Student: How does a binder cover exposed hydrophobic side chains when acidic ones lie right beside them? That is the problem at this mostly helical site on a carrier domain-containing protein from Streptomyces.

The target sequence, possibly one domain of the protein, is: MSSAAQLHTCELLVARLIVRAMGHRGIAAPKPEELVEDAGLRTRDLSLFGLSSLDWIGLATQLEETIGAEIPDHVLISPEDRCVEGWAKAALTAQAAQARAPHRTH

The starting minibinder, 88 residues long, is: SEKIKAYKKLVKLIKKLLKNPKDEETFEEFKEVLEEVKDSPLGEFLEALEPVLEELKNKGDAEGERYLEKGVKYLELVVEQEEEEENN

Tutor: All structures and binding effects here are inferred by computation, not measured. Initially, binder helix 3 sets Phe45 against target Ser53, Leu54 and Ile57, and Ala48 against target Leu54. Binder helix 4 lays Tyr67, Lys70, Tyr74 and Leu77 along a surface that includes target Ile57, Leu76 and Ile77. Binder Arg66, Lys70 and Lys73 form salt bridges with target Glu65, Glu64 and Glu70, respectively.

Student: What does F30Y+F45L do?

Tutor: It is predicted to boost binding, and becomes the parent sequence, the basis for further changes. Binder Leu45 keeps phenylalanine's contacts with target Leu54 and Ile57 but leaves Ser53. Leucine may fit those aliphatic neighbors better. Binder position 30, in helix 2, has no stable target contact either way, though its contribution cannot be separated.

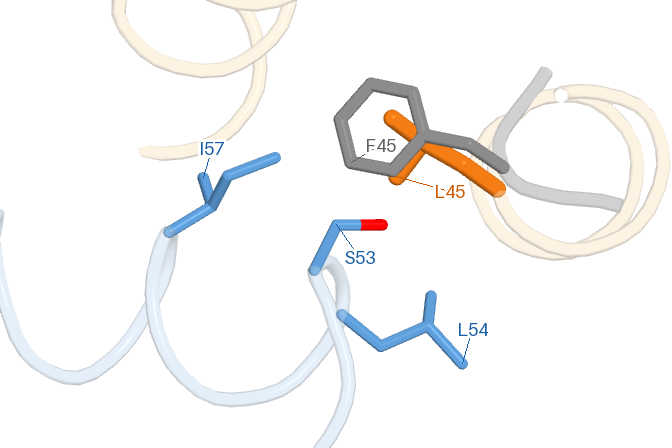
Binder change F45L beside target Ser53, Leu54 and Ile57, with the old side chain gray, the new one orange and target residues blue. The close-ups each come from a single predicted structure, whose polar contacts are dashed; the description keeps to bonds found in a majority of the models.

Student: How about L45Q+A48R+K70Q+L77I?

Tutor: This candidate ranks far worse, so the parent sequence stays. No reliable arrangement of the complex emerges, leaving the new contacts unknown. Binder Leu45 and Ala48 both meet target Leu54, where polar replacements plausibly fit poorly, and glutamine cannot reproduce binder Lys70's salt bridge to target Glu64.

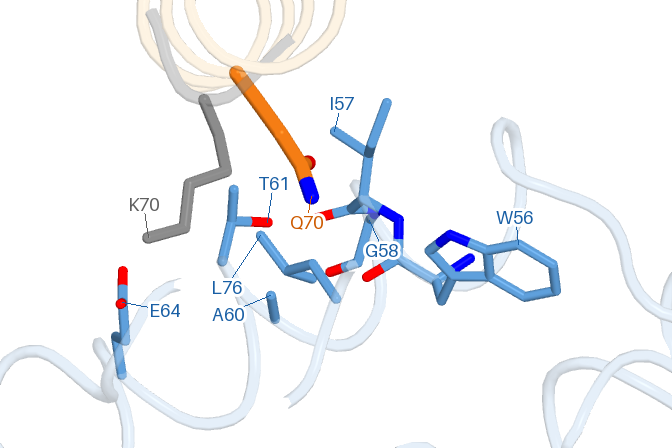
K70Q overlaid on the parent pose, near target Ile57, Thr61, Glu64 and Leu76.

Student: And L45M+R66L+K70A+Y74P?

Tutor: A large predicted loss, with no dependable placement. The changes remove the binder charges paired with target Glu64 and Glu65, and the ring lying against target Ile57, Leu76 and Ile77. Proline also lacks a backbone hydrogen-bond donor, so it may distort helix 4.

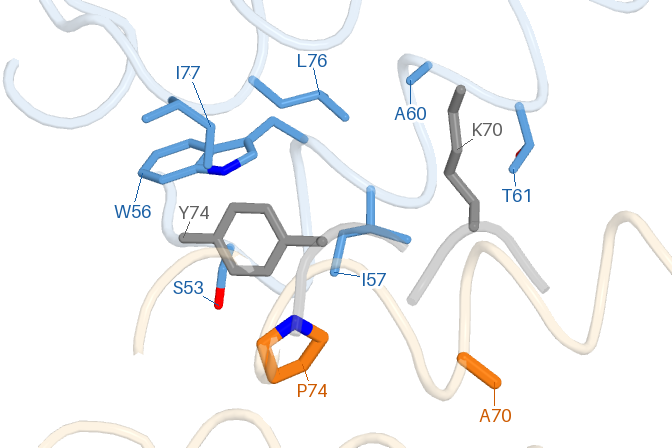
K70A+Y74P overlaid on the parent pose, near target Ile57, Thr61, Leu76 and Ile77.

Student: What happens with A48I+K70V+Y74M+V78L?

Tutor: It is predicted to diminish binding greatly, and its geometry is uncertain. All the replacements are hydrophobic, so shape may be the trouble. Isoleucine could crowd target Leu54 where binder Ala48 fits, while methionine lacks Tyr74's broad ring. Binder Val78 only grazes target Ile77 to begin with.

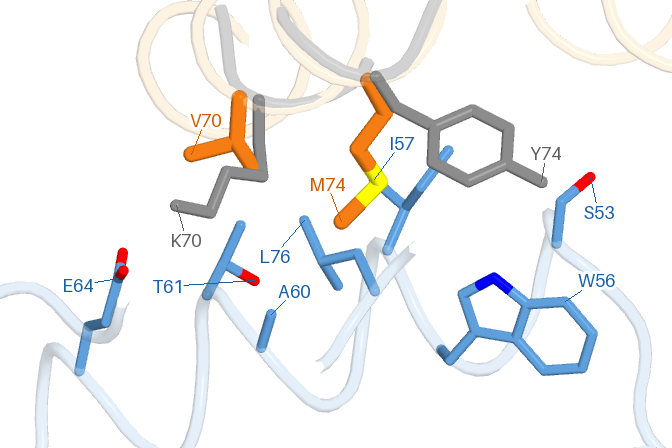
Y74M+K70V overlaid on the parent pose, near target Ser53, Ile57, Glu64 and Leu76.

Student: What about Y67F+E69K+K70I+E76K?

Tutor: This brings a predicted gain, and all four changes carry forward. Binder Ile70 gives up lysine's salt bridge but still touches target Ile57, Thr61, Glu64 and Leu76, and adds Ala60. Binder Phe67 trades tyrosine's hydrogen bond to the target Leu54 backbone for packing against Leu54 and Thr61, retaining Ile57 and Gly58.

Meanwhile, binder Arg66 reaches target Thr61 and takes up a bridge to Glu64. Neither new lysine steadily contacts the target. Fuller nonpolar packing, with the acid still paired, may explain the gain, but no change is isolated.

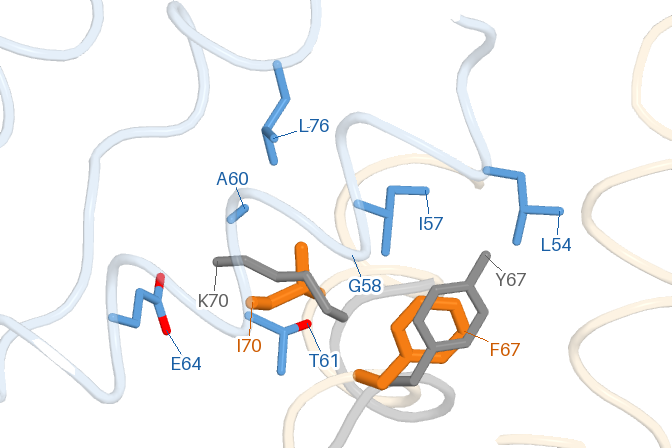
K70I+Y67F beside target Leu54, Ile57, Ala60, Thr61 and Glu64.

Student: How does E44H+F67M fare?

Tutor: It ranks worse and is dropped. Binder Met67 retains target Leu54, Ile57 and Thr61 but loses Gly58. A flat ring may better cover the surface over glycine, which has no side chain. Binder position 44 makes no lasting contact in either design.

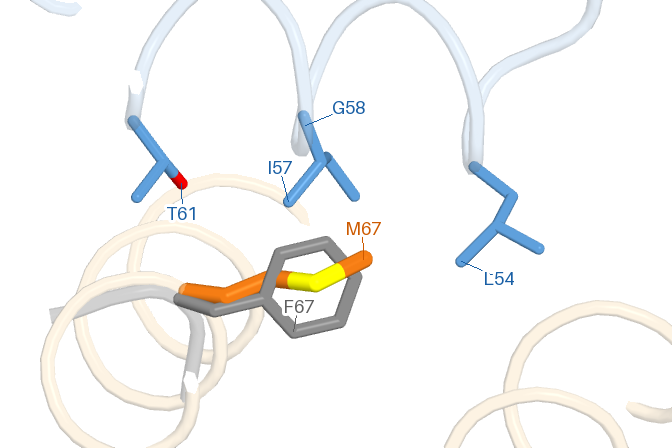
F67M beside target Leu54, Ile57, Gly58 and Thr61.

Student: And L45I+Y74W?

Tutor: The predicted loss is large. Binder Ile45 holds target Leu54 but loses Ile57. Binder Trp74 keeps target Ser53, Ile57 and Leu76 but loses Trp56 and Ile77, both touched by tyrosine in this parent sequence. Different branching and a bigger ring seem to spoil the fit, though either could dominate.

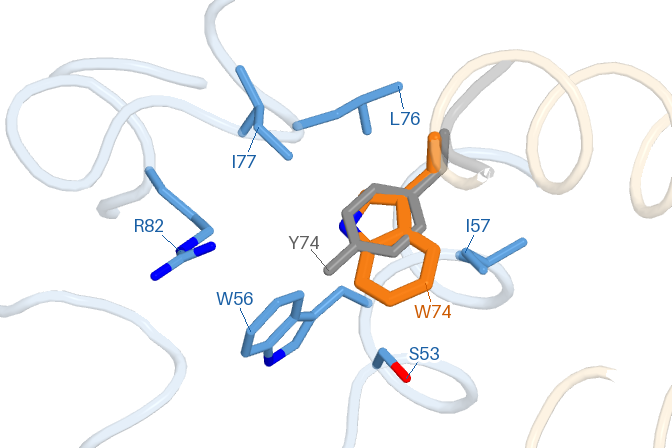
Y74W beside target Ser53, Trp56, Ile57, Leu76 and Ile77.

Student: What comes of I14T+L42I?

Tutor: It ranks better and becomes the parent sequence. Binder Ile42, in a loop, brushes target Ser53, whereas leucine has no steady contact. Position 14, in binder helix 1, stays off the interface. Elsewhere, binder Gln81 now rests against target Ile77. A subtle repositioning is possible, but these contacts explain little.

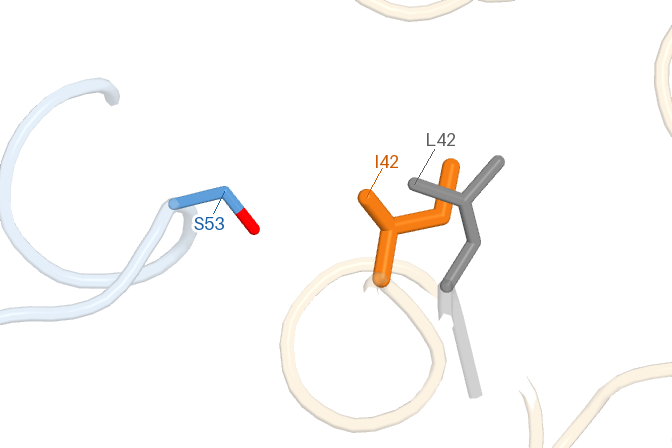
L42I beside target Ser53.

Student: What about E44R+L45W+I70F+L77K?

Tutor: It is predicted to diminish binding sharply, with no trustworthy pose. In the current parent sequence, binder Glu44 bridges to target Arg25, hydrogen-bonds to Ser52 and touches Leu54, so arginine would bring like charges together. The larger rings at binder positions 45 and 70 may also crowd target Ile57.

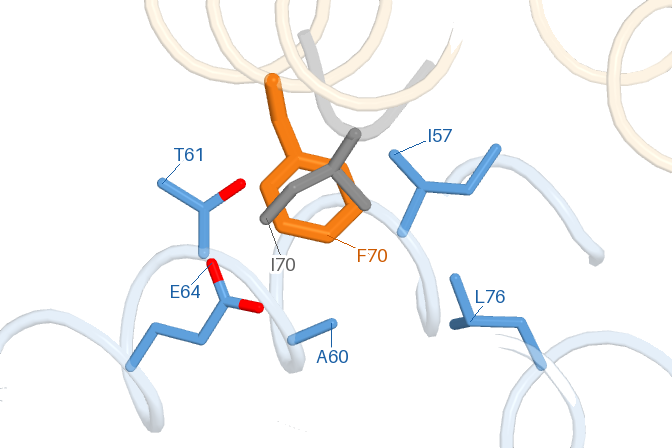
I70F beside target Ile57, Ala60, Thr61, Glu64 and Leu76.

Student: And I42M+R66M+L77V?

Tutor: This candidate ranks far worse and cannot be placed reliably. Methionine cannot replace binder Arg66's salt bridges to target Glu64 and Glu65, a plausible cost. Valine may also be too short to preserve binder Leu77's contacts with target Asp73 and Ile77.

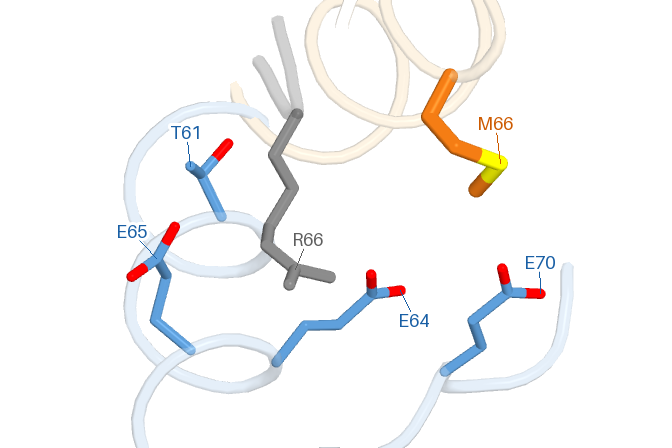
R66M overlaid on the parent pose, near target Thr61, Glu64, Glu65 and Glu70.

Student: What does Y74I+L77E do?

Tutor: It gives a large predicted loss, with the new contacts unresolved. Binder Tyr74 and Leu77 jointly cover target Ile77. Isoleucine probably covers less than the ring, while glutamate puts a negative charge near target Asp73, inviting repulsion.

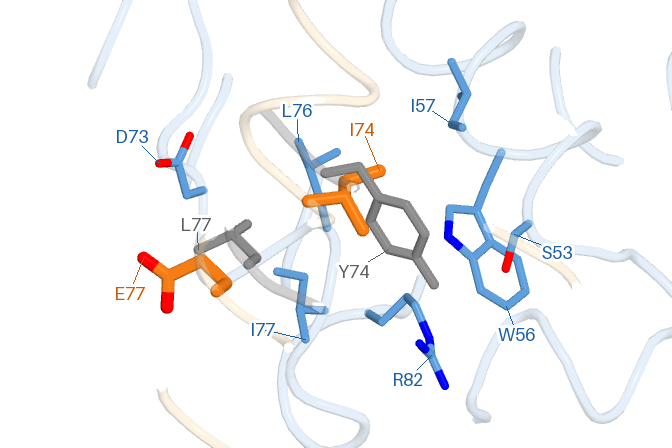
Y74I+L77E beside target Ile57, Asp73, Leu76 and Ile77.

Student: How about R66N+Q81R?

Tutor: It ranks far worse. Binder Asn66 only skims target Thr61, losing arginine's bridges to Glu64 and Glu65, presumably because it is short and neutral. Binder Arg81 touches target Ile77, as glutamine does. Across the interface, binder Glu44 loses target Arg25, Ser52 and Leu54, suggesting that the disturbance spreads.

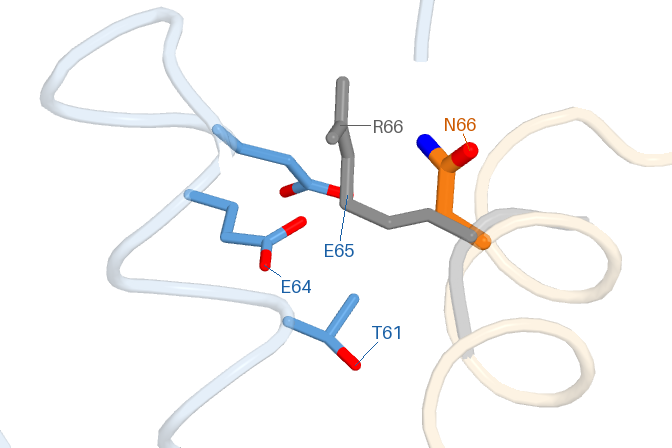
R66N beside target Thr61, Glu64 and Glu65.

Student: And E63K+F67Y+K73R?

Tutor: Together they are predicted to diminish binding greatly. Binder Lys73 by now bridges to target Asp73 and hydrogen-bonds to the Ile71 backbone; arginine keeps both and adds bridges to target Glu64 and Glu70. However, binder Tyr67 loses target Leu54 and Thr61, and binder position 63 loses its faint contact with target Thr61 and Glu65.

Binder Glu44 also parts from target Arg25 and Ser52, and binder Arg66 loses its bridge to target Glu65. These losses may outweigh the added bridges.

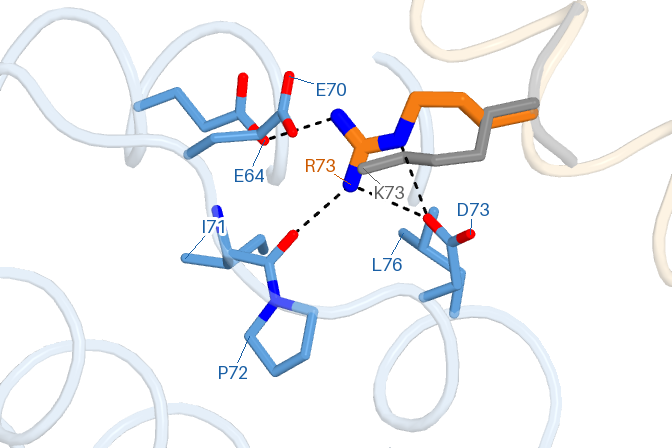
K73R beside target Glu64, Glu70, Ile71 and Asp73.

Student: What happens with T26Q+E32K+R66Q+I70L?

Tutor: There is a large predicted loss. Binder Gln66 touches target Thr61 and hydrogen-bonds to Glu64, but forms no salt bridge. Binder Leu70 loses target Ile57 and Leu76, suggesting that isoleucine's shape matters. Binder Glu44 again loses its polar partners, and Phe67 leaves target Thr61. The two helix 2 positions remain off the interface.

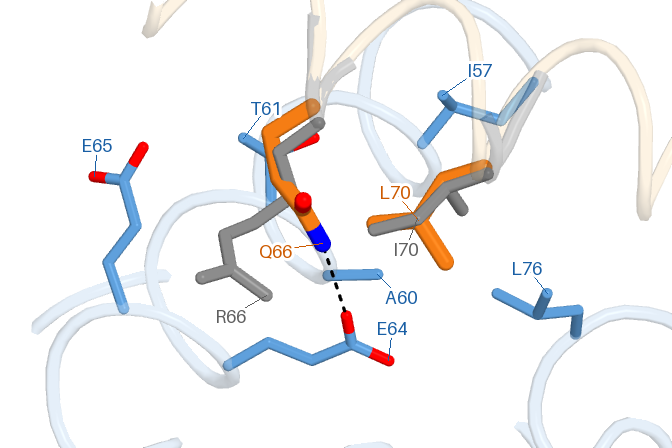
I70L+R66Q beside target Ile57, Thr61, Glu64, Glu65 and Leu76.

Student: How does A48S+A62S+F67N+I70L fare?

Tutor: It ranks far worse, without a credible bound arrangement. Small, polar asparagine probably cannot replace binder Phe67 across target Leu54, Ile57 and Gly58, and binder Ser48 adds polarity near target Leu54. Binder Ala62 has only a glancing contact with target Glu65 to lose. I70L again comes with other changes, so its own cost is unknown.

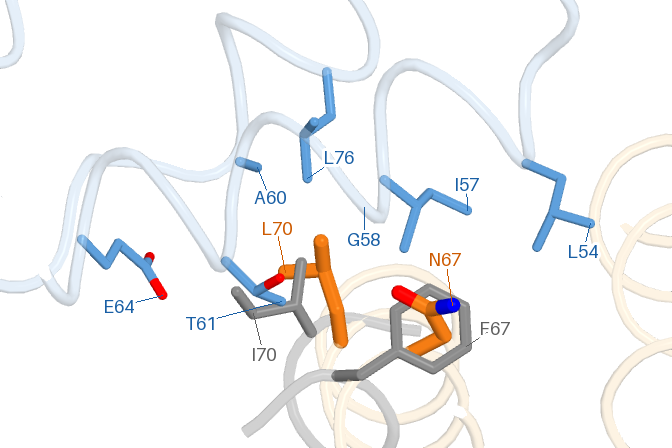
I70L+F67N beside target Leu54, Ile57, Gly58, Thr61 and Leu76.

Student: What about A48Y+L77R?

Tutor: The predicted loss is large, the pose is uncertain, and the parent sequence stays. Tyrosine may be too bulky where binder Ala48 meets target Leu54. Binder Arg77 could in principle pair with target Asp73, but may cover target Ile77 less well than leucine.

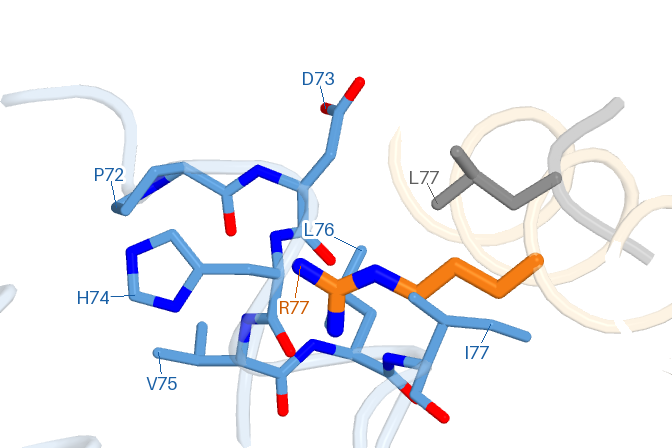
L77R overlaid on the parent pose, near target Asp73, Leu76 and Ile77.

Student: And D23N+E25K+K73R?

Tutor: This candidate is predicted to boost binding, and all three changes are kept. Binder Arg73 preserves lysine's bonds to target Asp73 and the Ile71 backbone while adding bridges to target Glu64 and Glu70. Its broad guanidinium group plausibly suits clustered acids, which suggests that the earlier loss with K73R comes from its companions.

Binder positions 23, in a loop, and 25, in helix 2, have no steady target contact before or after. Their changes do make the binder more positive, so arginine cannot take sole credit.

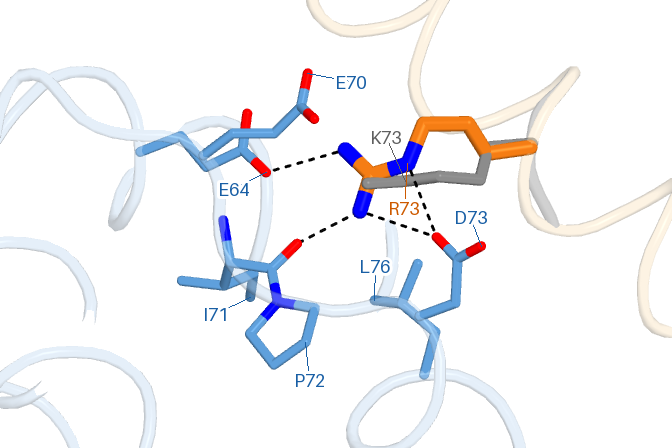
K73R among target Glu64, Glu70, Ile71 and Asp73.

Student: Which design is best overall, and what does this target want?

Tutor: The best carries I14T+D23N+E25K+F30Y+L42I+F45L+Y67F+E69K+K70I+K73R+E76K. It ranks far better than the start, with a confidently predicted interface.

Its sequence is: SEKIKAYKKLVKLTKKLLKNPKNEKTFEEYKEVLEEVKDSPIGELLEALEPVLEELKNKGDAEGERFLKIGVRYLKLVVEQEEEEENN

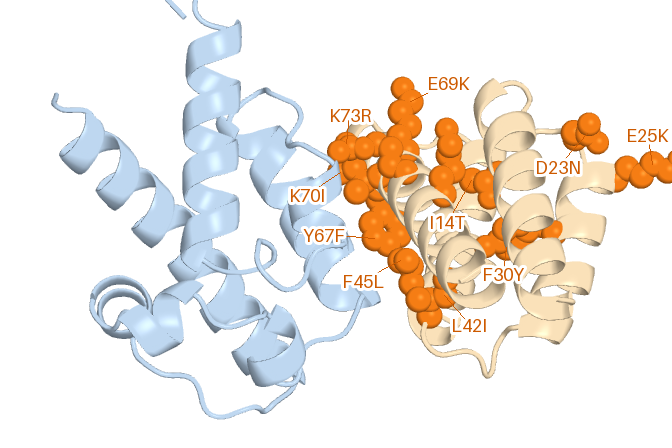
The final complex, with the target pale blue, the binder pale orange and side chains that differ from the start as orange spheres.

Tutor: The predictions favor a closely fitted nonpolar center: binder Leu45 and a small Ala48 against target Leu54, a flat Phe67 over target Gly58, and Ile70 and Tyr74 across target Ile57 and Leu76. Binder Leu77 and Gln81 cover target Ile77.

Around that center they favor complementary charges, with long, positive binder Arg66 and Arg73 reaching target Glu64, Glu65, Glu70 and Asp73, and binder Glu44 facing target Arg25.

Because the changes come in groups, each preference is an inference. Together, the predictions argue against neutralizing binder position 66, placing charge at 77, adding bulk or polarity at 48, replacing Tyr74, or assuming that one hydrophobic shape can stand in for another.